# Designing a minibinder against a restriction-modification specificity protein

The target is a bacterial protein containing a DNA specificity domain of a restriction-modification system. The binding site spans helical surfaces and neighbouring loops, mixing hydrophobic and charged side chains.

Target sequence: MRDSDSKEILKYVEIGDVTRYGLITKFITGTIDELPTRGEYRIAEGDILMAINNSSRGTVVMTPKEFDGAICTSGFYVIRPKNADEGHLLWYTLRSEVCRKQIYYLAQTASQPELKKDGWETYFKIPFPVGKNRSQAIKESIAFQAHLSALLNADNYRWSL

Starting binder, 93 residues: MKTPKERLESLYKRIKKTLKETGLGSKKSKKEMKKSFKRALKLVEKGKDEEALKKGQDQLIFKLDDLHRKKQFARLLGPDYEVDEDFNVVKKK

All structures and binding outcomes here are computed, and none has been measured. Each trial makes substitutions in the binder and is compared with the parent sequence, the best design up to that point.

## Trial 1

What does Thr18 to Ile do in the binder's first helix? Predicted binding is about the same, so the parent sequence stays. Threonine rests against target His147, and the more hydrophobic isoleucine also reaches Leu151, but without evident benefit.

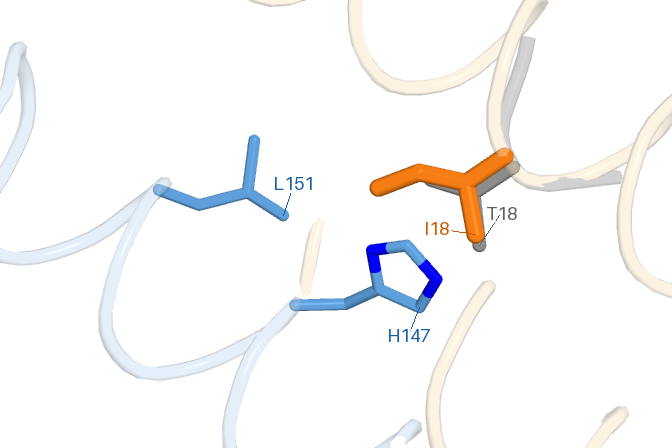
Thr18 to Ile beside target His147 and Leu151, with the old side chain gray, the new one orange and target residues blue. Each close-up shows one of several predicted models, with close polar atoms joined by dashes; the text goes by what most predictions agree on, which may be fewer bonds.

## Trial 2

How do Asp58 to Tyr, in the third helix, and Phe87 to Thr, in the second strand, fare together? The predicted effect is strongly negative, and both are dropped. Asp58 forms a salt bridge with target Arg20 in the parent sequence, while Phe87 lies against Lys101 and Gln102. The variant cannot be placed reliably, so either loss could be responsible.

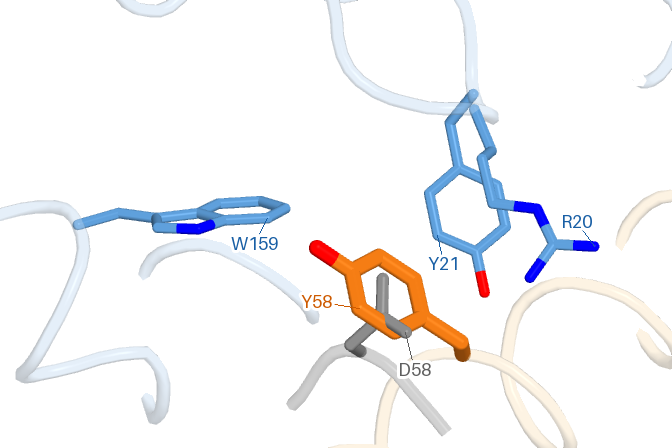
Asp58 to Tyr with target Arg20, Tyr21 and Trp159.

## Trial 3

What follows from Arg14 to Tyr in the first helix and Arg75 to Ile in the third? This design is predicted to bind far worse and is discarded. Arg14 normally touches target Leu151, and Arg75 pairs with Glu140. Isoleucine cannot supply that charge, though with no dependable modelled complex the cause stays uncertain.

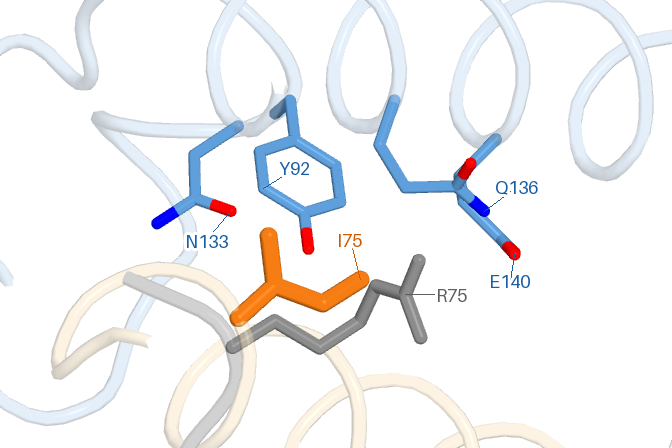
Arg75 to Ile with target Tyr92, Asn133, Gln136 and Glu140.

## Trial 4

What happens with Asp58 to Asn and Lys70 to Gly, both in the third helix? The modelled interaction gets weaker, so neither is kept. Position 58 loses its salt bridge to target Arg20, and position 70 its contact with Glu97. Binder Arg69 also trades its Glu97 salt bridge for hydrogen bonds to the target backbone. Lost charge pairs may contribute, as may glycine's tendency to loosen helices.

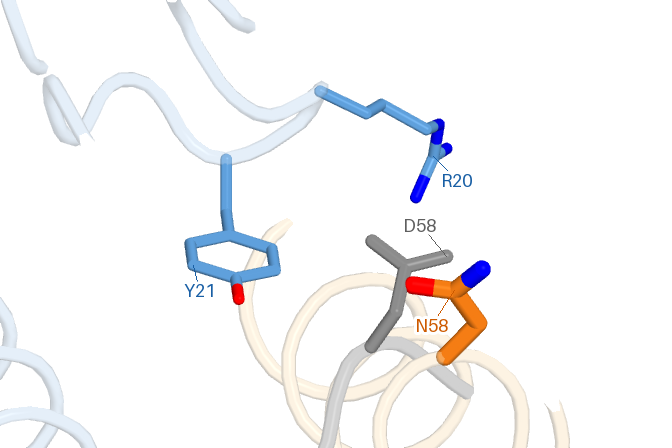
Asp58 to Asn with target Arg20 and Tyr21.

## Trial 5

How about Asp58 to Lys with Lys70 to Phe? The binder is much less likely to bind, by the model, and the parent sequence stands. Phe70 preserves the contact with target Glu97, but Lys58 finds no lasting partner. The binder shifts, and its Asp66 now pairs with target Arg20. Repulsion between Lys58 and that arginine is one possible cause.

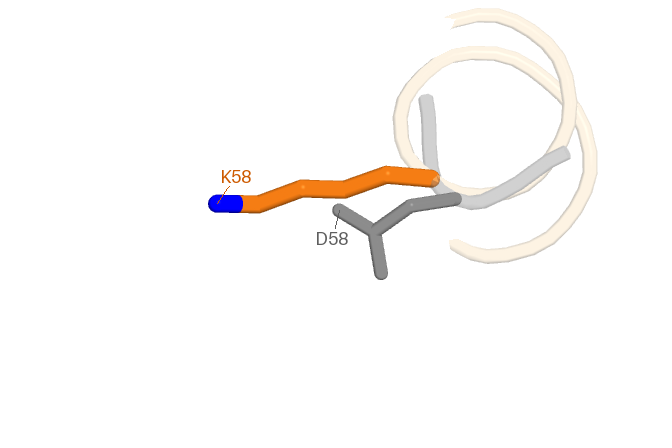
Asp58 to Lys, with the old binder overlaid on the new pose and no target residue near enough to draw.

## Trial 6

What is the effect of His68 to Leu and Arg75 to Phe in the third helix? Predicted binding is far worse, and both are rejected. In the parent sequence, His68 nestles against target Tyr92 and Phe144 and hydrogen-bonds to Arg95, while Arg75 pairs with Glu140. Hydrophobic side chains can make neither polar link, a plausible reason why no convincing binding arrangement emerges.

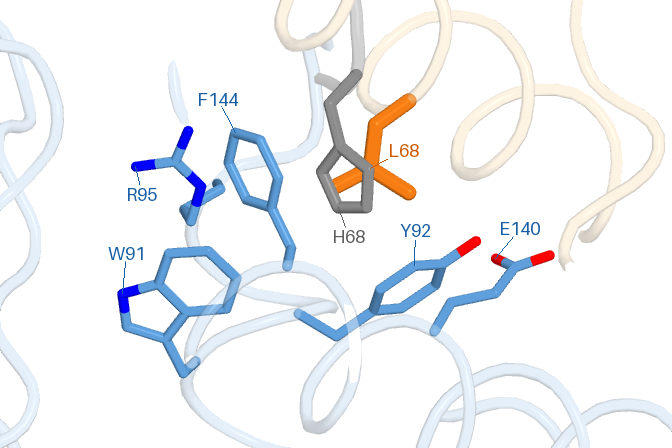
His68 to Leu with target Trp91, Tyr92, Arg95, Glu140 and Phe144.

## Trial 7

What does Leu77 to Phe do late in the third helix? The predicted effect is positive, and this becomes the parent sequence. Leucine makes no consistent target contact, whereas phenylalanine reaches Pro129. Aromatic rings sit well against proline, which probably explains the gain from this lone substitution.

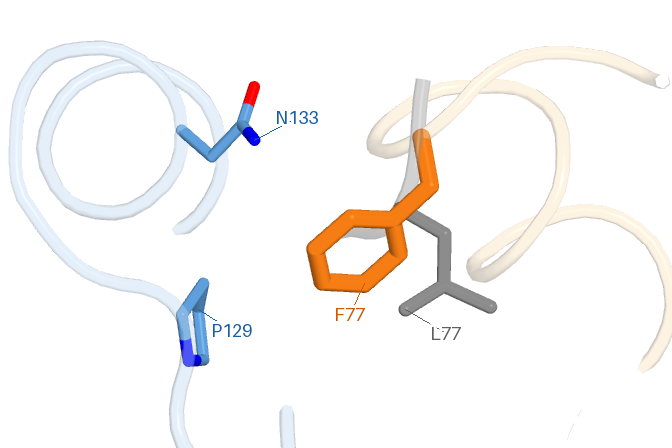
Leu77 to Phe near target Pro129 and Asn133, with the old binder overlaid on the new pose.

## Trial 8

How does Leu11 to Asp, in the first helix, combine with Asp58 to Asn? The modelled interaction gets much weaker, so both are dropped. Leu11 has no stable contact in this parent sequence, and Asp11 only grazes target Leu151. Asn58 exchanges the Arg20 salt bridge for hydrogen bonds to Tyr21 and Tyr157. The binder moves, and its Ile15 leaves Leu151, perhaps because a charge suits this hydrophobic neighbourhood poorly.

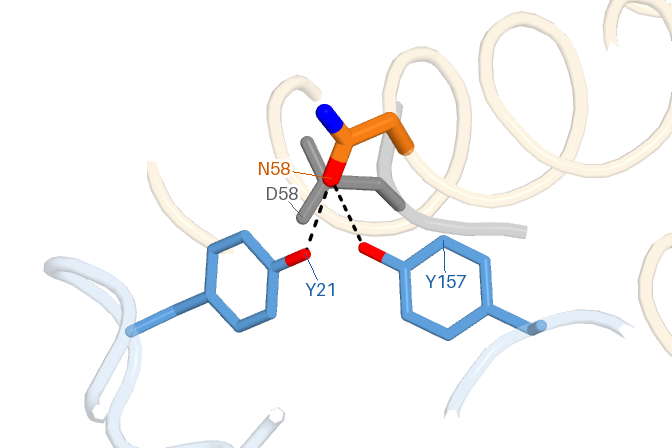
Asp58 to Asn near target Tyr21 and Tyr157, with the old binder overlaid on the new pose.

## Trial 9

What does Thr18 to Ile do with Phe77 present? The predicted effect is neutral, and it is not adopted. Isoleucine again adds target Leu151 to the existing His147 contact, apparently too little to matter alone.

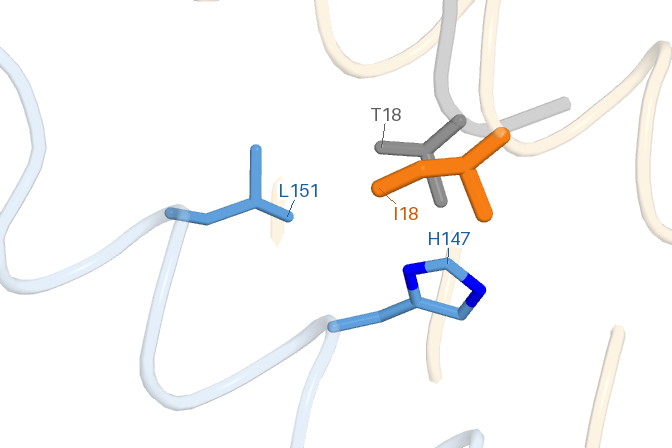
Thr18 to Ile with target His147 and Leu151.

## Trial 10

What comes of Phe62 to Glu and Asp65 to Glu, midway along the third helix? The design is predicted to bind worse and is set aside. Glu65 retains aspartate's contact with target Tyr21 and salt bridge to Arg95. Glu62, however, only brushes Arg20 and Tyr21, where phenylalanine fits closely. Losing the ring is the likelier cause, though it is not tested separately.

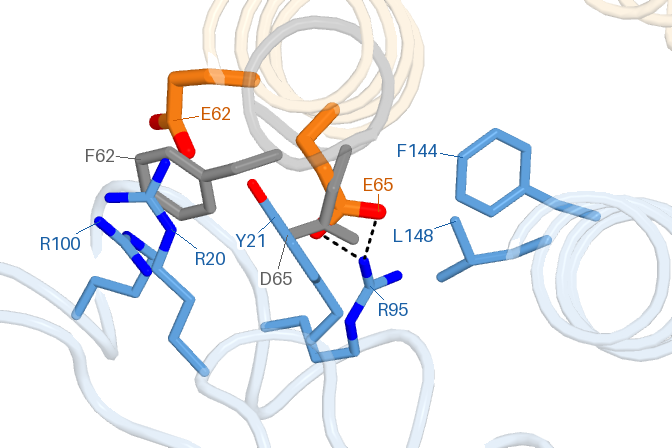
Phe62 to Glu and Asp65 to Glu with target Arg20, Tyr21, Arg95, Arg100, Phe144 and Leu148.

## Trial 11

How do Asp65 to Asn and Arg75 to Gln fare? The predicted effect is strongly negative, leaving the parent sequence unchanged. Salt bridges to target Arg95 and Glu140 give way to hydrogen bonds, from Asn65 to Arg95 and from Gln75 to Tyr92. Binder Arg69 also loses its pairing with Glu97. Neutral amides seem poor substitutes for these charges.

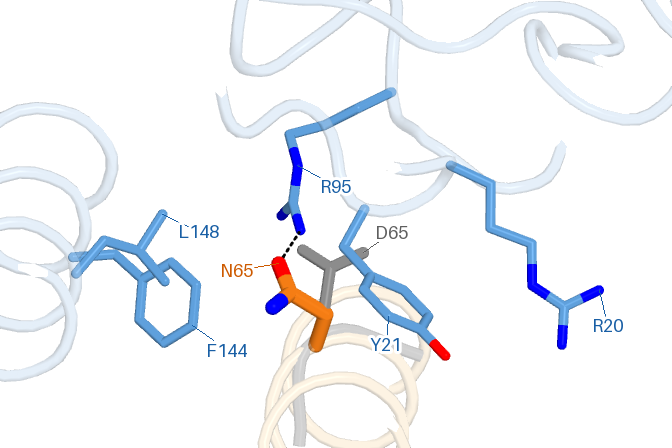
Asp65 to Asn with target Arg20, Tyr21, Arg95, Phe144 and Leu148.

## Trial 12

What about Phe73 to Asn in the third helix? Binding becomes less likely, by the model, and the substitution is dropped. Phe73 has no persistent contact here, while asparagine touches target Glu97 and hydrogen-bonds to its backbone. Elsewhere, binder Asp58 loses its Arg20 salt bridge. These contacts do not clearly explain the decline.

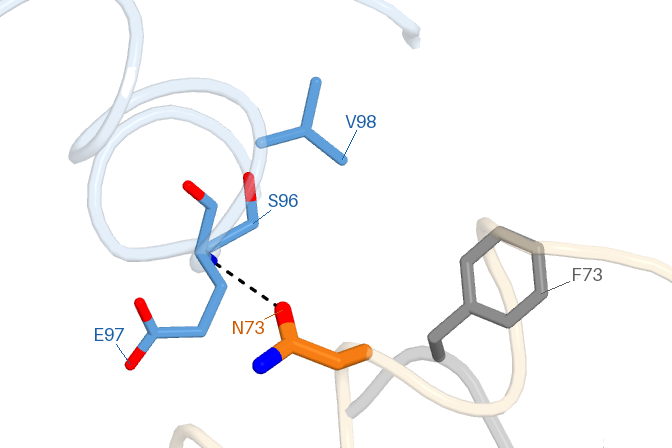
Phe73 to Asn with target Ser96, Glu97 and Val98.

## Trial 13

What happens when Arg7 to Glu, in the first helix, accompanies Phe77 to Leu? The design is predicted to bind much worse, so neither stays. Arg7 lies against target Trp159, whereas Glu7 only skims Asp155, Asn156 and Arg158. Leu77 gives up the Pro129 contact. Undoing the earlier gain probably contributes, and an acid near Asp155 may add repulsion.

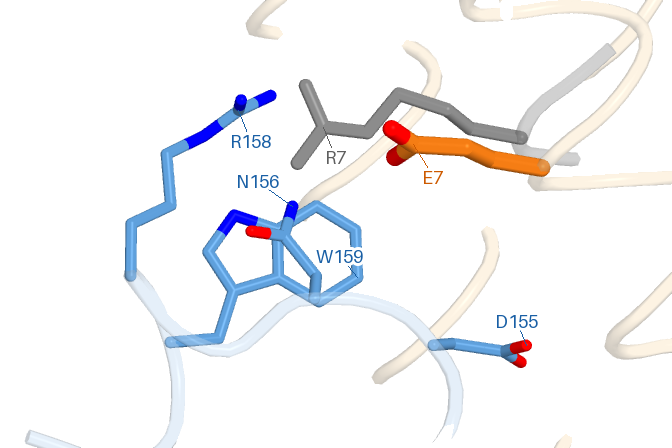
Arg7 to Glu with target Asp155, Asn156, Arg158 and Trp159.

## Trial 14

What results from Thr18 to Ile plus Gln57 to Arg in the third helix? The modelled interaction gets stronger, and both enter the parent sequence. Ile18 again adds target Leu151 to His147. Where Gln57 touches Trp159, Arg57 forms a salt bridge with Asp155 and lies against Tyr157. Since Ile18 alone is neutral twice, arginine probably drives the gain. Binder Asp58 swaps its Arg20 salt bridge for a hydrogen bond to Tyr21, so that bridge appears dispensable.

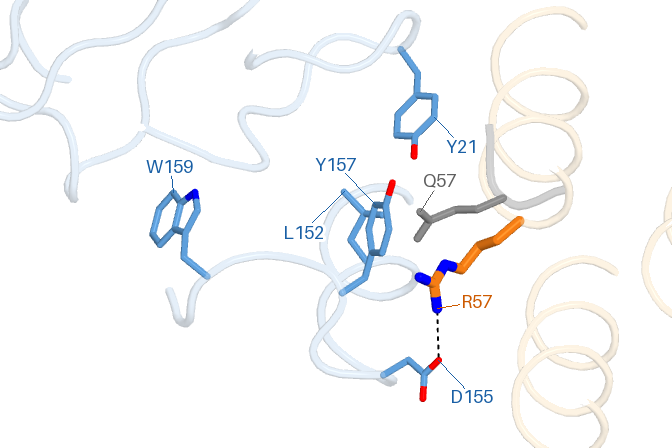
Gln57 to Arg with target Tyr21, Leu152, Asp155, Tyr157 and Trp159.

## Trial 15

How do Lys70 to Leu and Phe73 to Glu fare together? The design is predicted to bind better, and both are carried forward. Position 70 loses contact with target Glu97. Phe73 scarcely reaches Val98, while Glu73 fits against Ser96 and Glu97 and hydrogen-bonds to the latter's backbone. Asn73 makes such a bond too yet fares worse, so the bond alone is no explanation. Glutamate's reach, leucine's preference for helices or new backbone hydrogen bonds from binder Arg7 could contribute.

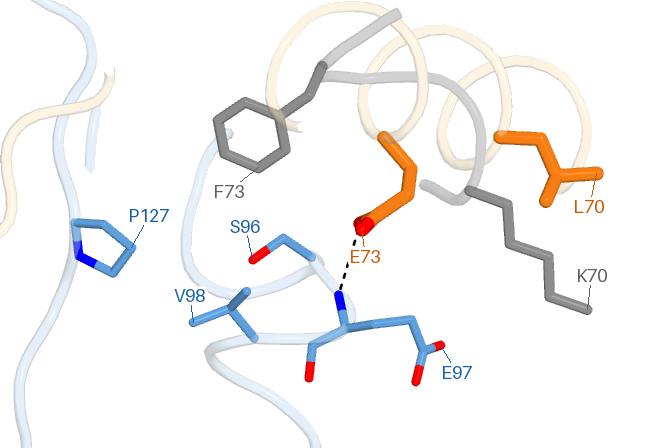
Phe73 to Glu and Lys70 to Leu with target Ser96, Glu97, Val98 and Pro127.

## Trial 16

What does Lys2 to Arg, in the opening loop, do alongside Asp65 to Asn? The predicted effect is strongly negative, and both are discarded. Arg2 preserves lysine's salt bridge with target Asp155. Asn65 still touches Tyr21, but leaves Phe144 and Leu148 and replaces the Arg95 salt bridge with hydrogen bonds. Together with trial 11, this suggests that the charge at position 65 matters.

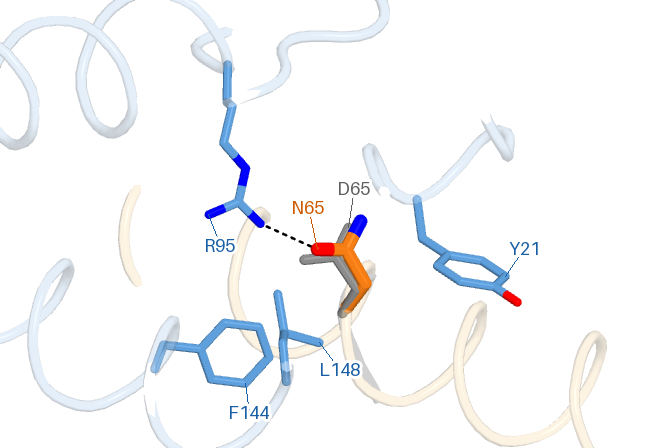
Asp65 to Asn with target Tyr21, Arg95, Phe144 and Leu148.

## The resulting design

The best design comes from trial 15 and carries Thr18 to Ile, Gln57 to Arg, Lys70 to Leu, Phe73 to Glu and Leu77 to Phe. It is predicted to bind far better than the starting binder, with a confidently modelled interface.

Final sequence: MKTPKERLESLYKRIKKILKETGLGSKKSKKEMKKSFKRALKLVEKGKDEEALKKGRDQLIFKLDDLHRLKQEARLFGPDYEVDEDFNVVKKK

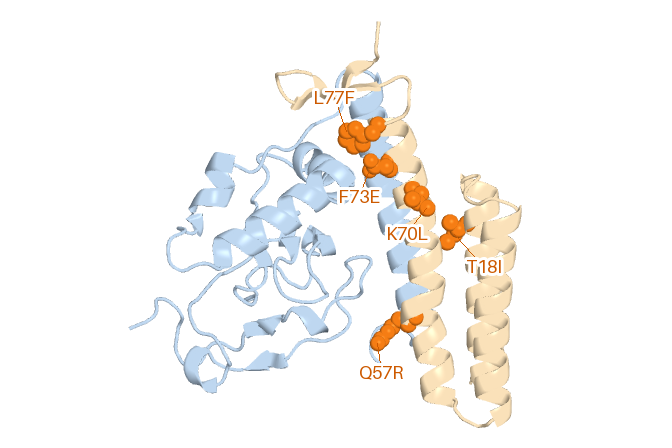
The final complex, with the target pale blue, the binder pale orange and side chains that differ from the start as orange spheres.

## What this target wants

The predictions favor hydrophobic binder residues at 11, 15 and 61 around target Leu151, with either threonine or isoleucine at 18. They favor aromatic rings at 62, against Arg20 and Tyr21, and at 77, which finally rests on Ser96, Val98 and Pro127. Binder Phe87 and Val89 also hydrogen-bond to the backbone of target Phe128.

Among charges, the model favors Asp65 opposite target Arg95, Arg75 opposite Glu140, and basic residues at 2 and 7 near Asp155. It also favors Glu73 in combination with Leu70, and Arg57, which ends up lying against Tyr157 and its neighbours without its earlier salt bridge.

The predictions argue against neutralizing positions 65 and 75, placing acids at 7, 11 or 62, using asparagine at 73, and replacing Asp58 or His68. Most of these warnings come from paired substitutions, so each position's share remains uncertain.